# Substitutions in a Nanobody Against a Bacterial HIT Domain-Containing Protein

The target was a HIT domain-containing protein from Bacteria, shown here as the sequence that was modelled: MTCIFCQILARELPGEILYEDEDLGVIRDVNPEAPVHLLIIPKRHFDSMNSLDEKTAQIAAKMFLAAKKMAEAHGIQSGYKVLINNGMGAGQQVRHLHMHLMGGWERRQGRR

The starting binder was a nanobody: EVQLVESGGGLVQAGGSLRLSCVASGITVSKALLAWYRQPPGNERDWVATIYRTSISYADSVKGRFTVSRDNAKNTLYLQMNSLEPEDTATYYCWDYNSDIWGQGTLVTVSS

This is the structural model for those sequences.
Amino acid sequence: MTCIFCQILARELPGEILYEDEDLGVIRDVNPEAPVHLLIIPKRHFDSMNSLDEKTAQIAAKMFLAAKKMAEAHGIQSGYKVLINNGMGAGQQVRHLHMHLMGGWERRQGRR
Amino acid sequence: EVQLVESGGGLVQAGGSLRLSCVASGITVSKALLAWYRQPPGNERDWVATIYRTSISYADSVKGRFTVSRDNAKNTLYLQMNSLEPEDTATYYCWDYNSDIWGQGTLVTVSS
């Protein structure tokens, strides 16, 4: 099965990678719903959270830590949302586990 | 042992320009995720810009006026600040994502 996130993180398709380490890649959402809208994506393919087990669940801890640090790296540490759409019935459009990191609504109104 | 040392701050009139430097040791600037922050007097630190490889992000308040660059041979990160406004008055810090180390800061004062 062809997975667009696997291909982007393997650099088989074009895509701006904002950060990566051995376990994760971070890219922008192409249809942002917030002034800052990033996707935190395991390099290993999991279809969704349903594919995790006790041996692989450590990836979730790494995703949460990455969200915290990426929020800092993009200036939204004072307020951000994290969201996983798990399954097509909940709006998952790419069948590869990914976490949405969203914030920056107050920054859009300017500095004060 | 990661160390970041900012310099280049000073007093400048509104409309003027300054270039800040952040000399790094213990990391390789070309491979690191680095950011500029600033702290206005009596306020919290505000994000300014982030660079990772070829990807650069700016806060809305500085877009078009500030430019991030680096000199890999000198292991140095730069912030070119143009069209300075009194609201840009702050202590400017560089920050390394992986180590979570901050520099000591360099003060920029913009007079009207």

The structures and all effects on binding reported here are presumably sound guesses from a structure prediction model; none was measured.

## W95R

The first variant changed W95 in CDR3 of the binder (residues are numbered sequentially along each chain). In the starting design, the first incumbent, this tryptophan packed against E72 and A73 on a helix of the target. The binder with W95R was predicted to be a much stronger hit than the incumbent, and it became the new incumbent. R95 formed a salt bridge with the target's E72. The likely reason is charge: arginine is positive and E72 negative, a pairing that tryptophan could not offer. Contacts also shifted nearby. The binder's Y97 lost its contacts with Y19 and M70, while L33, Y52 and S55 each gained one.

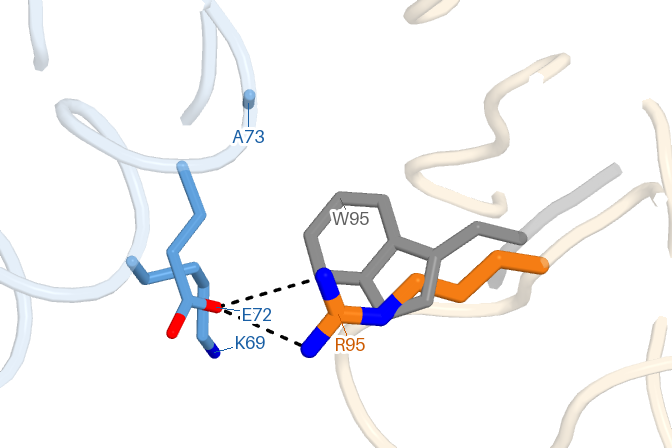
Close-up of W95R, with the old side chain in gray, the new one in orange and the target's K69, E72 and A73 in blue. Dashes in these pictures mark polar contacts in a single prediction; the description keeps to bonds found in a majority of the models.

## S55M

The next substitution fell in CDR2, where the binder's S55 hydrogen-bonded to E16 and to the backbone of I17 and also packed on E16 and L18. The computed effect of S55M was strongly unfavorable for binding, and the incumbent was retained. The model gave no dependable placement for M55, so its contacts could not be read. A plausible reason is polarity: the nonpolar side chain of methionine could not replace the hydrogen bonds of serine.

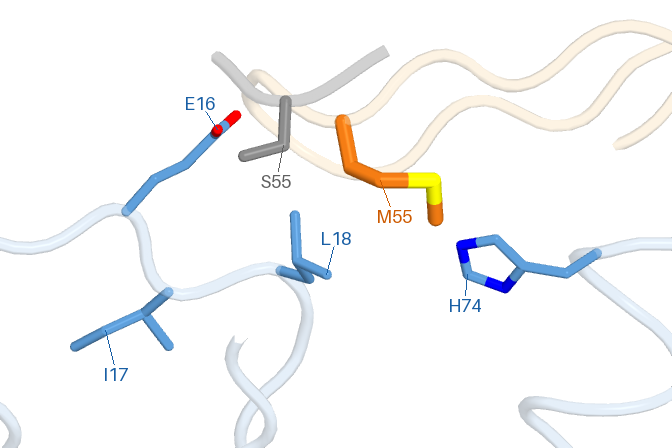
Close-up of S55M with the target's E16, I17, L18 and H74.

## S57L

S57, also in CDR2, formed a hydrogen bond with R28 on a strand of the target. S57L yielded a binder that, compared with the incumbent, was predicted to grip the target far less firmly. The incumbent was unchanged. L57 had no reliable modelled position. Leucine has no polar group with which to answer the charged R28, which may account for the loss.

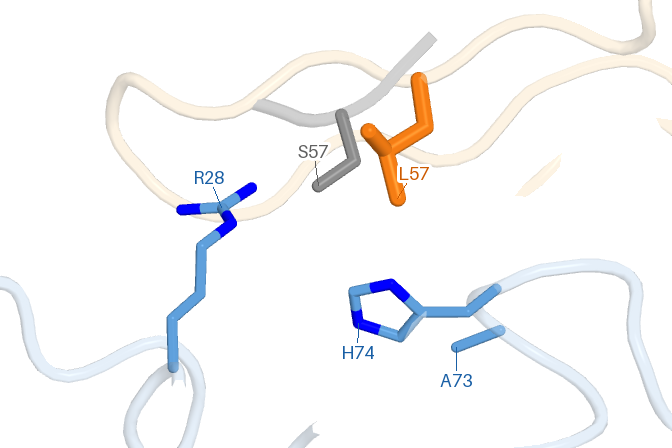
Close-up of S57L with the target's R28, A73 and H74.

## Y52W

In the incumbent, the CDR2 residue Y52 packed on L18, Y19 and E20 of the target and hydrogen-bonded to the backbone of E20. In simulations of the complex with the target, the Y52W variant was predicted to bind far less favorably than the incumbent, which therefore stayed in place. W52 still packed on all three residues and added I17, but the hydrogen bond was gone. The contacts explain a drop of this size only in part; the greater bulk of tryptophan may also have suited the site poorly.

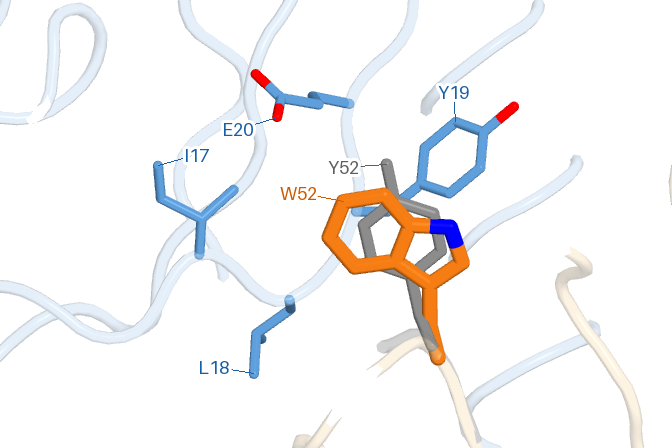
Close-up of Y52W with the target's I17, L18, Y19 and E20.

## R95Y

This substitution returned to position 95 in CDR3, where the incumbent's arginine held its salt bridge with E72. The binder with R95Y was predicted to be a much weaker hit than the incumbent, and R95 was kept. No trustworthy pose was obtained for Y95. Tyrosine is aromatic but carries no positive charge, so the loss of the ionic pairing with E72 is the likely reason.

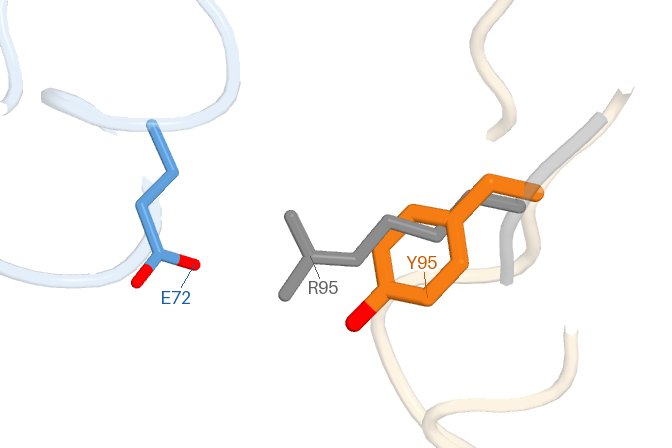
Close-up of R95Y with the target's E72.

## L33V

L33 in CDR1 packed on the target's Y19 and K69. The L33V substitution was predicted to be strongly unfavorable for binding, and the incumbent carried on unaltered. The position of V33 was not resolved with confidence. Valine is nonpolar like leucine but smaller, so the variant probably filled the space beside Y19 and K69 less well.

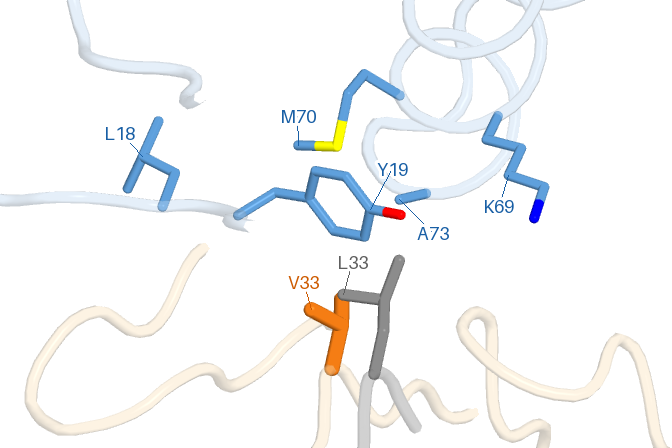
Close-up of L33V with the target's L18, Y19, K69, M70 and A73.

## S57E

A second substitution at position 57 replaced the serine that hydrogen-bonded to R28 with glutamate. S57E yielded a binder predicted to grip the target about as firmly as the incumbent, and the incumbent was kept. E57 formed a salt bridge with R28 and packed on H74, while the binder's Y52 lost its contact with E20. The negative charge of glutamate suits the positive R28, which may be why this larger side chain was tolerated.

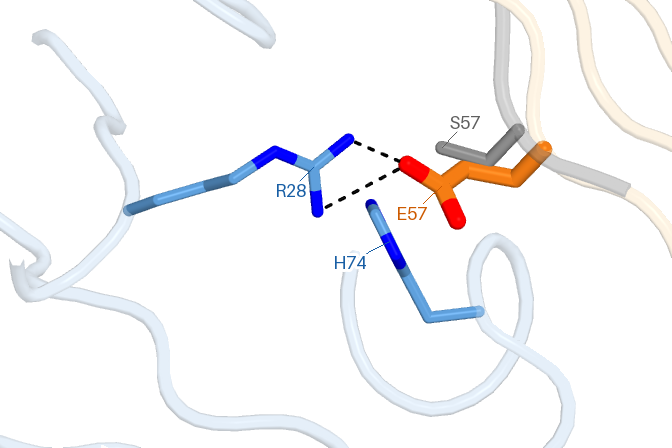
Close-up of S57E with the target's R28 and H74.

## L33I, Y52H, S57G and Y97G

Four substitutions were made together. L33 packed on Y19 and K69; Y52 packed on L18, Y19 and E20 and hydrogen-bonded to the backbone of E20; S57 hydrogen-bonded to R28. In CDR3, Y97 packed on K69, E72 and A73 and hydrogen-bonded to the backbone of E72. In simulations of the complex, this variant was predicted to bind far less favorably than the incumbent, which remained in place. None of the four new residues was placed confidently. The two glycines removed the side chains that had made contacts at 57 and 97, a probable contribution, although the share of each substitution cannot be separated.

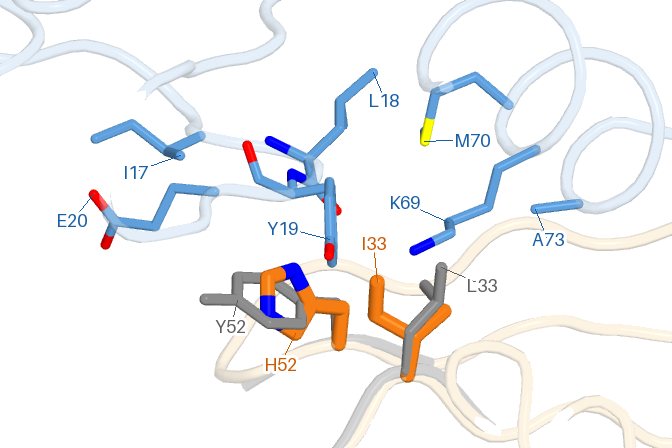
Close-up of Y52H and L33I, the variant laid onto the earlier design's pose, with the target's I17, L18, Y19, E20, K69, M70 and A73.

## R53Y

R53 in CDR2 lay close to R11 in a loop of the target, two positive charges side by side. The binder with R53Y was predicted to be a weaker hit than the incumbent, so R53 was retained. Y53 made no lasting contact with the target, and Y52 beside it lost its contact with E20. Removing the like charge might have been expected to help, and the contacts do not show clearly why it did not.

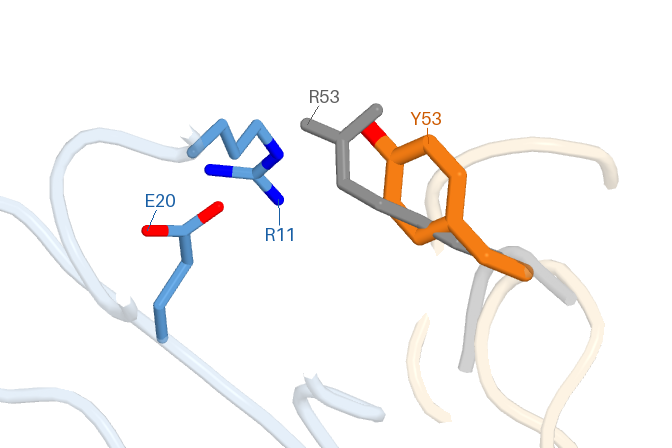
Close-up of R53Y with the target's R11 and E20.

## S55N, S57H, R95H and Y97I

This variant altered two residues in CDR2 and two in CDR3. S55 hydrogen-bonded to E16 and the backbone of I17 and packed on E16 and L18; S57 hydrogen-bonded to R28; R95 formed the salt bridge with E72; and Y97 packed on K69, E72 and A73, with a hydrogen bond to the backbone of E72. The combined effect was predicted to be unfavorable for binding, and the incumbent stood.

N55 kept only its packing on L18. H57 exchanged R28 for H74, and H95 made a hydrogen bond to E72 in place of the salt bridge. I97 kept the packing of Y97 without its hydrogen bond. The framework residue Y37 gained contacts with E72 and Q77, but L33, W47 and Y52 each lost one. Weaker polar and ionic contacts probably contributed, though no single substitution can be blamed.

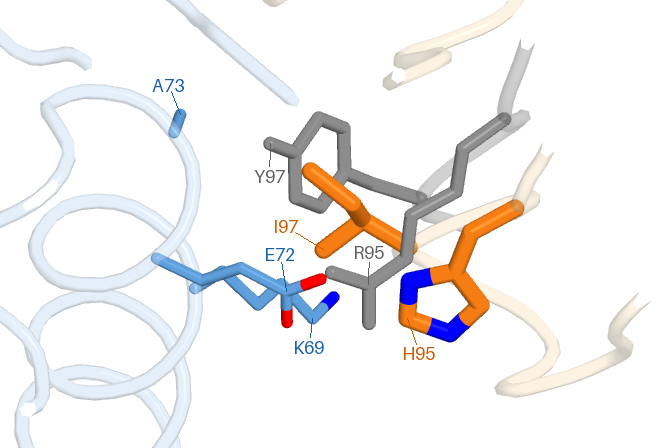
Close-up of Y97I and R95H with the target's K69, E72 and A73.

## L33R, R53I, R95P and N98Y

Here L33 packed on Y19 and K69, R53 sat near the like-charged R11, R95 paired with E72, and N98 in CDR3 hydrogen-bonded to Y19 and K69. The four substitutions together yielded a binder predicted to grip the target far less firmly than the incumbent, which was kept. The new side chains could not be located reliably. Proline at 95 cannot form a salt bridge with E72, which is one likely factor among four inseparable changes.

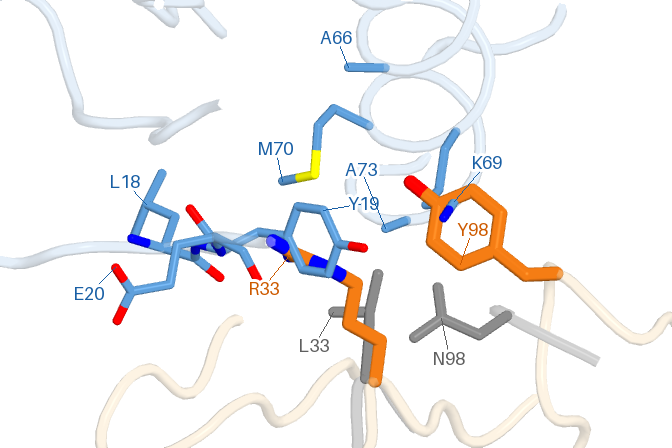
Close-up of N98Y and L33R, the variant laid onto the earlier design's pose, with the target's L18, Y19, E20, A66, K69, M70 and A73.

## L33T, S57Y, Y97R and N98H

The residues replaced were L33, packed on Y19 and K69; S57, hydrogen-bonded to R28; Y97, packed on K69, E72 and A73 and hydrogen-bonded to the backbone of E72; and N98, hydrogen-bonded to Y19 and K69. In simulations of the complex, the variant was predicted to bind far less favorably than the incumbent, and none of the changes was adopted. The modelled contacts were too uncertain to interpret. Y97R put a positive charge near the target's K69, also positive, which may have contributed.

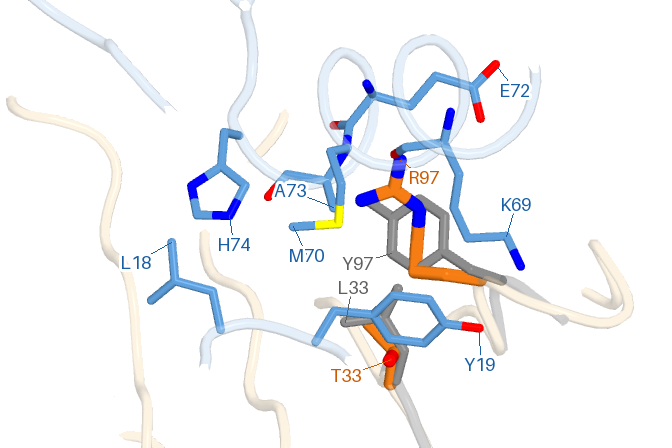
Close-up of Y97R and L33T, the variant laid onto the earlier design's pose, with the target's L18, Y19, K69, M70, E72, A73 and H74.

## Y97F

Y97 was next changed alone. In the incumbent it packed on K69, E72 and A73 and hydrogen-bonded to the backbone of E72. The binder with Y97F was predicted to be a stronger hit than the incumbent and replaced it. F97 kept the packing on all three target residues and lost the hydrogen bond. Phenylalanine is tyrosine without the hydroxyl group, so the inference is that the aromatic packing mattered more here than the polar contact.

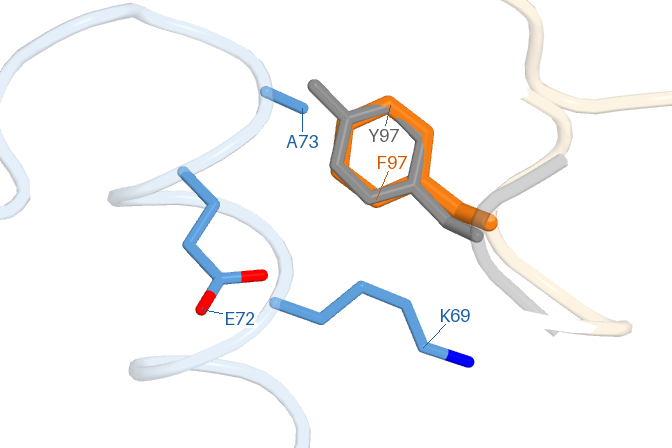
Close-up of Y97F with the target's K69, E72 and A73.

## A32T, I56T, A59Q and N98G

These four substitutions fell at positions that did little in the incumbent. A32 in CDR1 had no stable contact with the target. In CDR2, I56 made only marginal contact with E16 and R28, and A59 with R107. N98 in CDR3 now touched Y19 and K69 only weakly. The combined effect was predicted to be favorable for binding, and the variant became the incumbent.

T56 made a hydrogen bond to R28 through its own backbone, and the unchanged S55 regained one to the backbone of I17. T32, Q59 and G98 made no stable contact. The added hydrogen bonds may explain the gain, but the credit cannot be divided among the four.

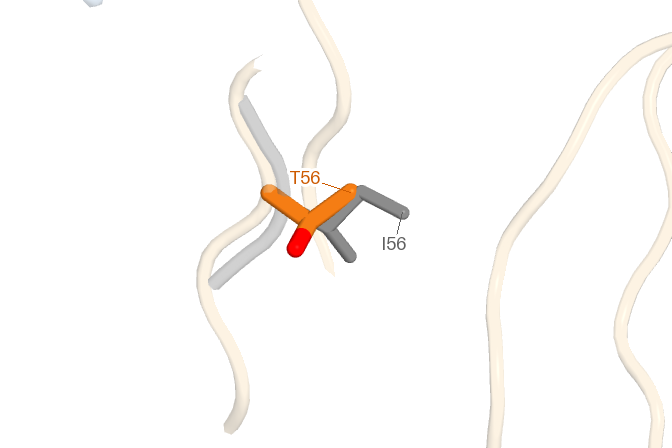
Close-up of I56T, with no target residue close enough to be drawn.

## Y52L, R53Y, S57T and F97Y

In the new incumbent, Y52 packed on L18, Y19 and E20; R53 lay near R11; S57 hydrogen-bonded to both R28 and H74; and F97 packed on K69, E72 and A73. Changing all four yielded a binder predicted to grip the target far less firmly than the incumbent, which was retained. None of the replacements had a dependable pose. Y52L removed an aromatic ring from the contact with L18 and Y19, a possible cause that this variant does not isolate.

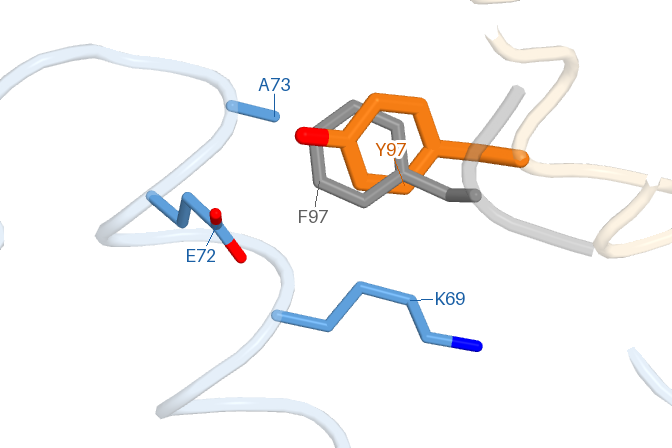
Close-up of F97Y with the target's K69, E72 and A73.

## Y52V

Y52, packed on L18, Y19 and E20, was then replaced alone. In simulations of the complex, the Y52V variant was predicted to bind far less favorably than the incumbent, so the tyrosine was kept. V52 was not confidently placed. Valine is much smaller than tyrosine and has no ring, so it probably could not cover the same surface.

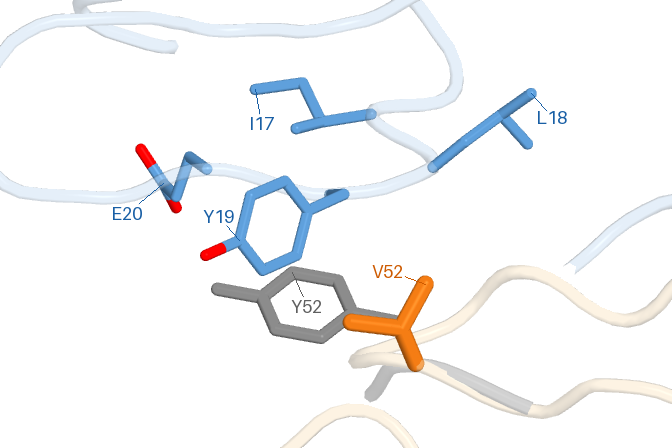
Close-up of Y52V, the variant laid onto the earlier design's pose, with the target's I17, L18, Y19 and E20.

## V29I

V29 in CDR1 had no stable contact with the target. The binder with V29I was predicted to be a hit comparable to the incumbent, and the incumbent was left as it was. I29 made no stable contact either. A small change between two nonpolar residues away from the interface would be expected to matter little.

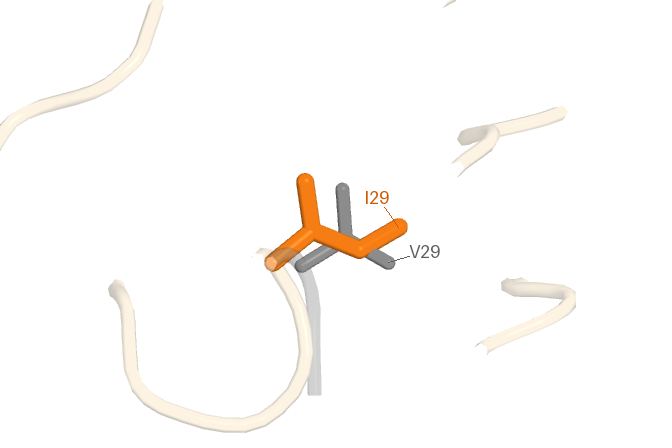
Close-up of V29I, with no target residue close enough to be drawn.

## S57Q

S57, hydrogen-bonded to R28 and H74 in the incumbent, was replaced with glutamine. The effect of S57Q was predicted to be strongly unfavorable for binding, and S57 was retained. Q57 kept the hydrogen bond to R28 and packed on H74, but S55 lost its hydrogen bond to the backbone of I17. These modest changes do not fully explain so large a drop. Glutamine is polar but uncharged, so it could not form the salt bridge with R28 seen for glutamate.

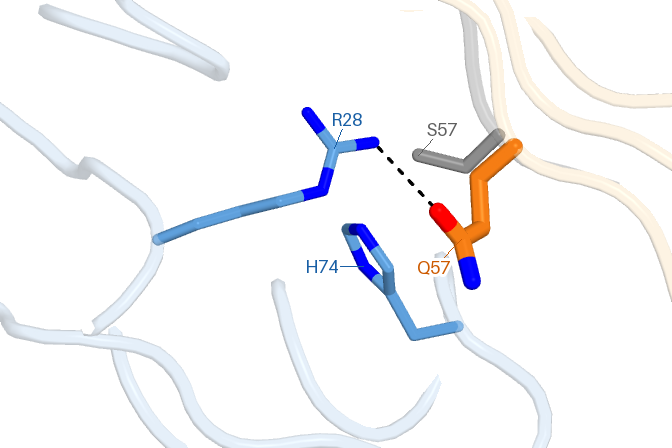
Close-up of S57Q with the target's R28 and H74.

## L33D, Y52W, T56E and R95H

This variant replaced L33, packed on Y19 and K69; Y52, packed on L18, Y19 and E20; T56, whose backbone hydrogen-bonded to R28; and R95, in its salt bridge with E72. Together the substitutions yielded a binder predicted to grip the target far less firmly than the incumbent, which was kept. No reliable contacts could be assigned to the new residues. L33D exchanged a nonpolar side chain for a charged one in a packed position, a likely but unisolated contribution.

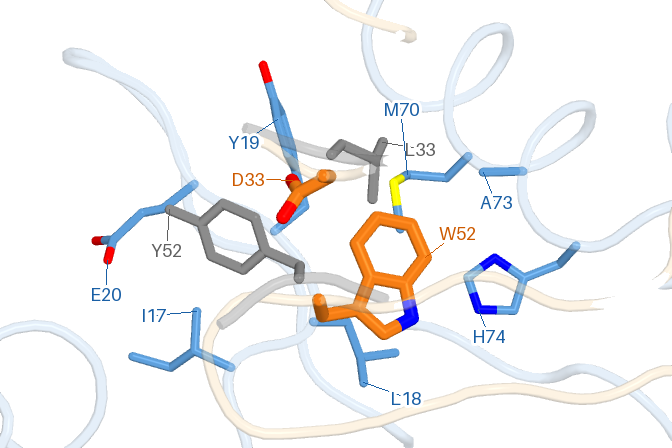
Close-up of Y52W and L33D, the variant laid onto the earlier design's pose, with the target's I17, L18, Y19, E20, M70, A73 and H74.

## The final design

The best design overall was the variant that introduced A32T, I56T, A59Q and N98G on top of W95R and Y97F. It was predicted to bind far better than the starting nanobody. Its sequence was: EVQLVESGGGLVQAGGSLRLSCVASGITVSKTLLAWYRQPPGNERDWVATIYRTSTSYQDSVKGRFTVSRDNAKNTLYLQMNSLEPEDTATYYCRDFGSDIWGQGTLVTVSS

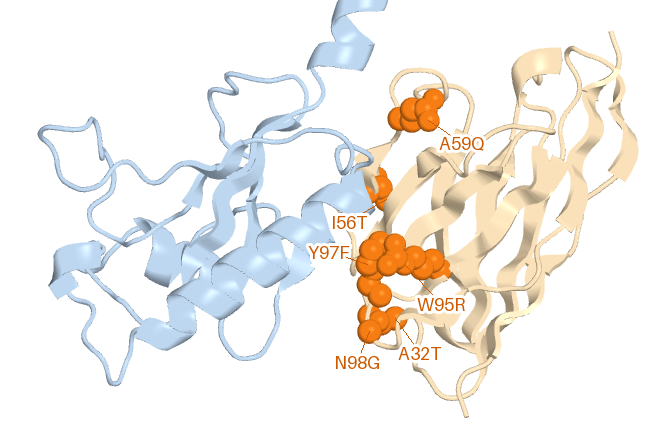
The whole final complex, with the target in pale blue, the binder in pale orange and the side chains that differ from the start as orange spheres.

## What this target wants from a binder

The predictions favored a positive charge at position 95, facing E72 on the target's helix. Arginine brought a large gain over tryptophan, and tyrosine reversed it. Histidine and proline appeared only in losing combinations. Beside it, position 97 favored an aromatic, nonpolar side chain against K69, E72 and A73: phenylalanine surpassed tyrosine, while glycine, isoleucine and arginine were tried only within weaker groups.

Positions 33 and 52 carried the packing around Y19. Leucine was favored at 33, where even the small step to valine was costly. Tyrosine was favored at 52, since both the larger tryptophan and the smaller valine were predicted to be much worse.

In CDR2, the predictions favored a small polar residue at 55, where serine reached E16 and the backbone of I17. Position 57 favored serine, with glutamate an equal alternative opposite R28 when tested in an earlier incumbent; leucine and glutamine were both poor, so polarity alone was not enough. Arginine at 53 was better kept despite its closeness to R11, for reasons the contacts leave open.

Positions at the edge of the interface, such as 32, 56, 59 and 98, accepted change as a group, though which of those substitutions helped is unknown. What the predictions advise against is removing the charge at 95, trimming or enlarging the side chains that pack on Y19, and placing nonpolar residues where serine meets E16 and R28.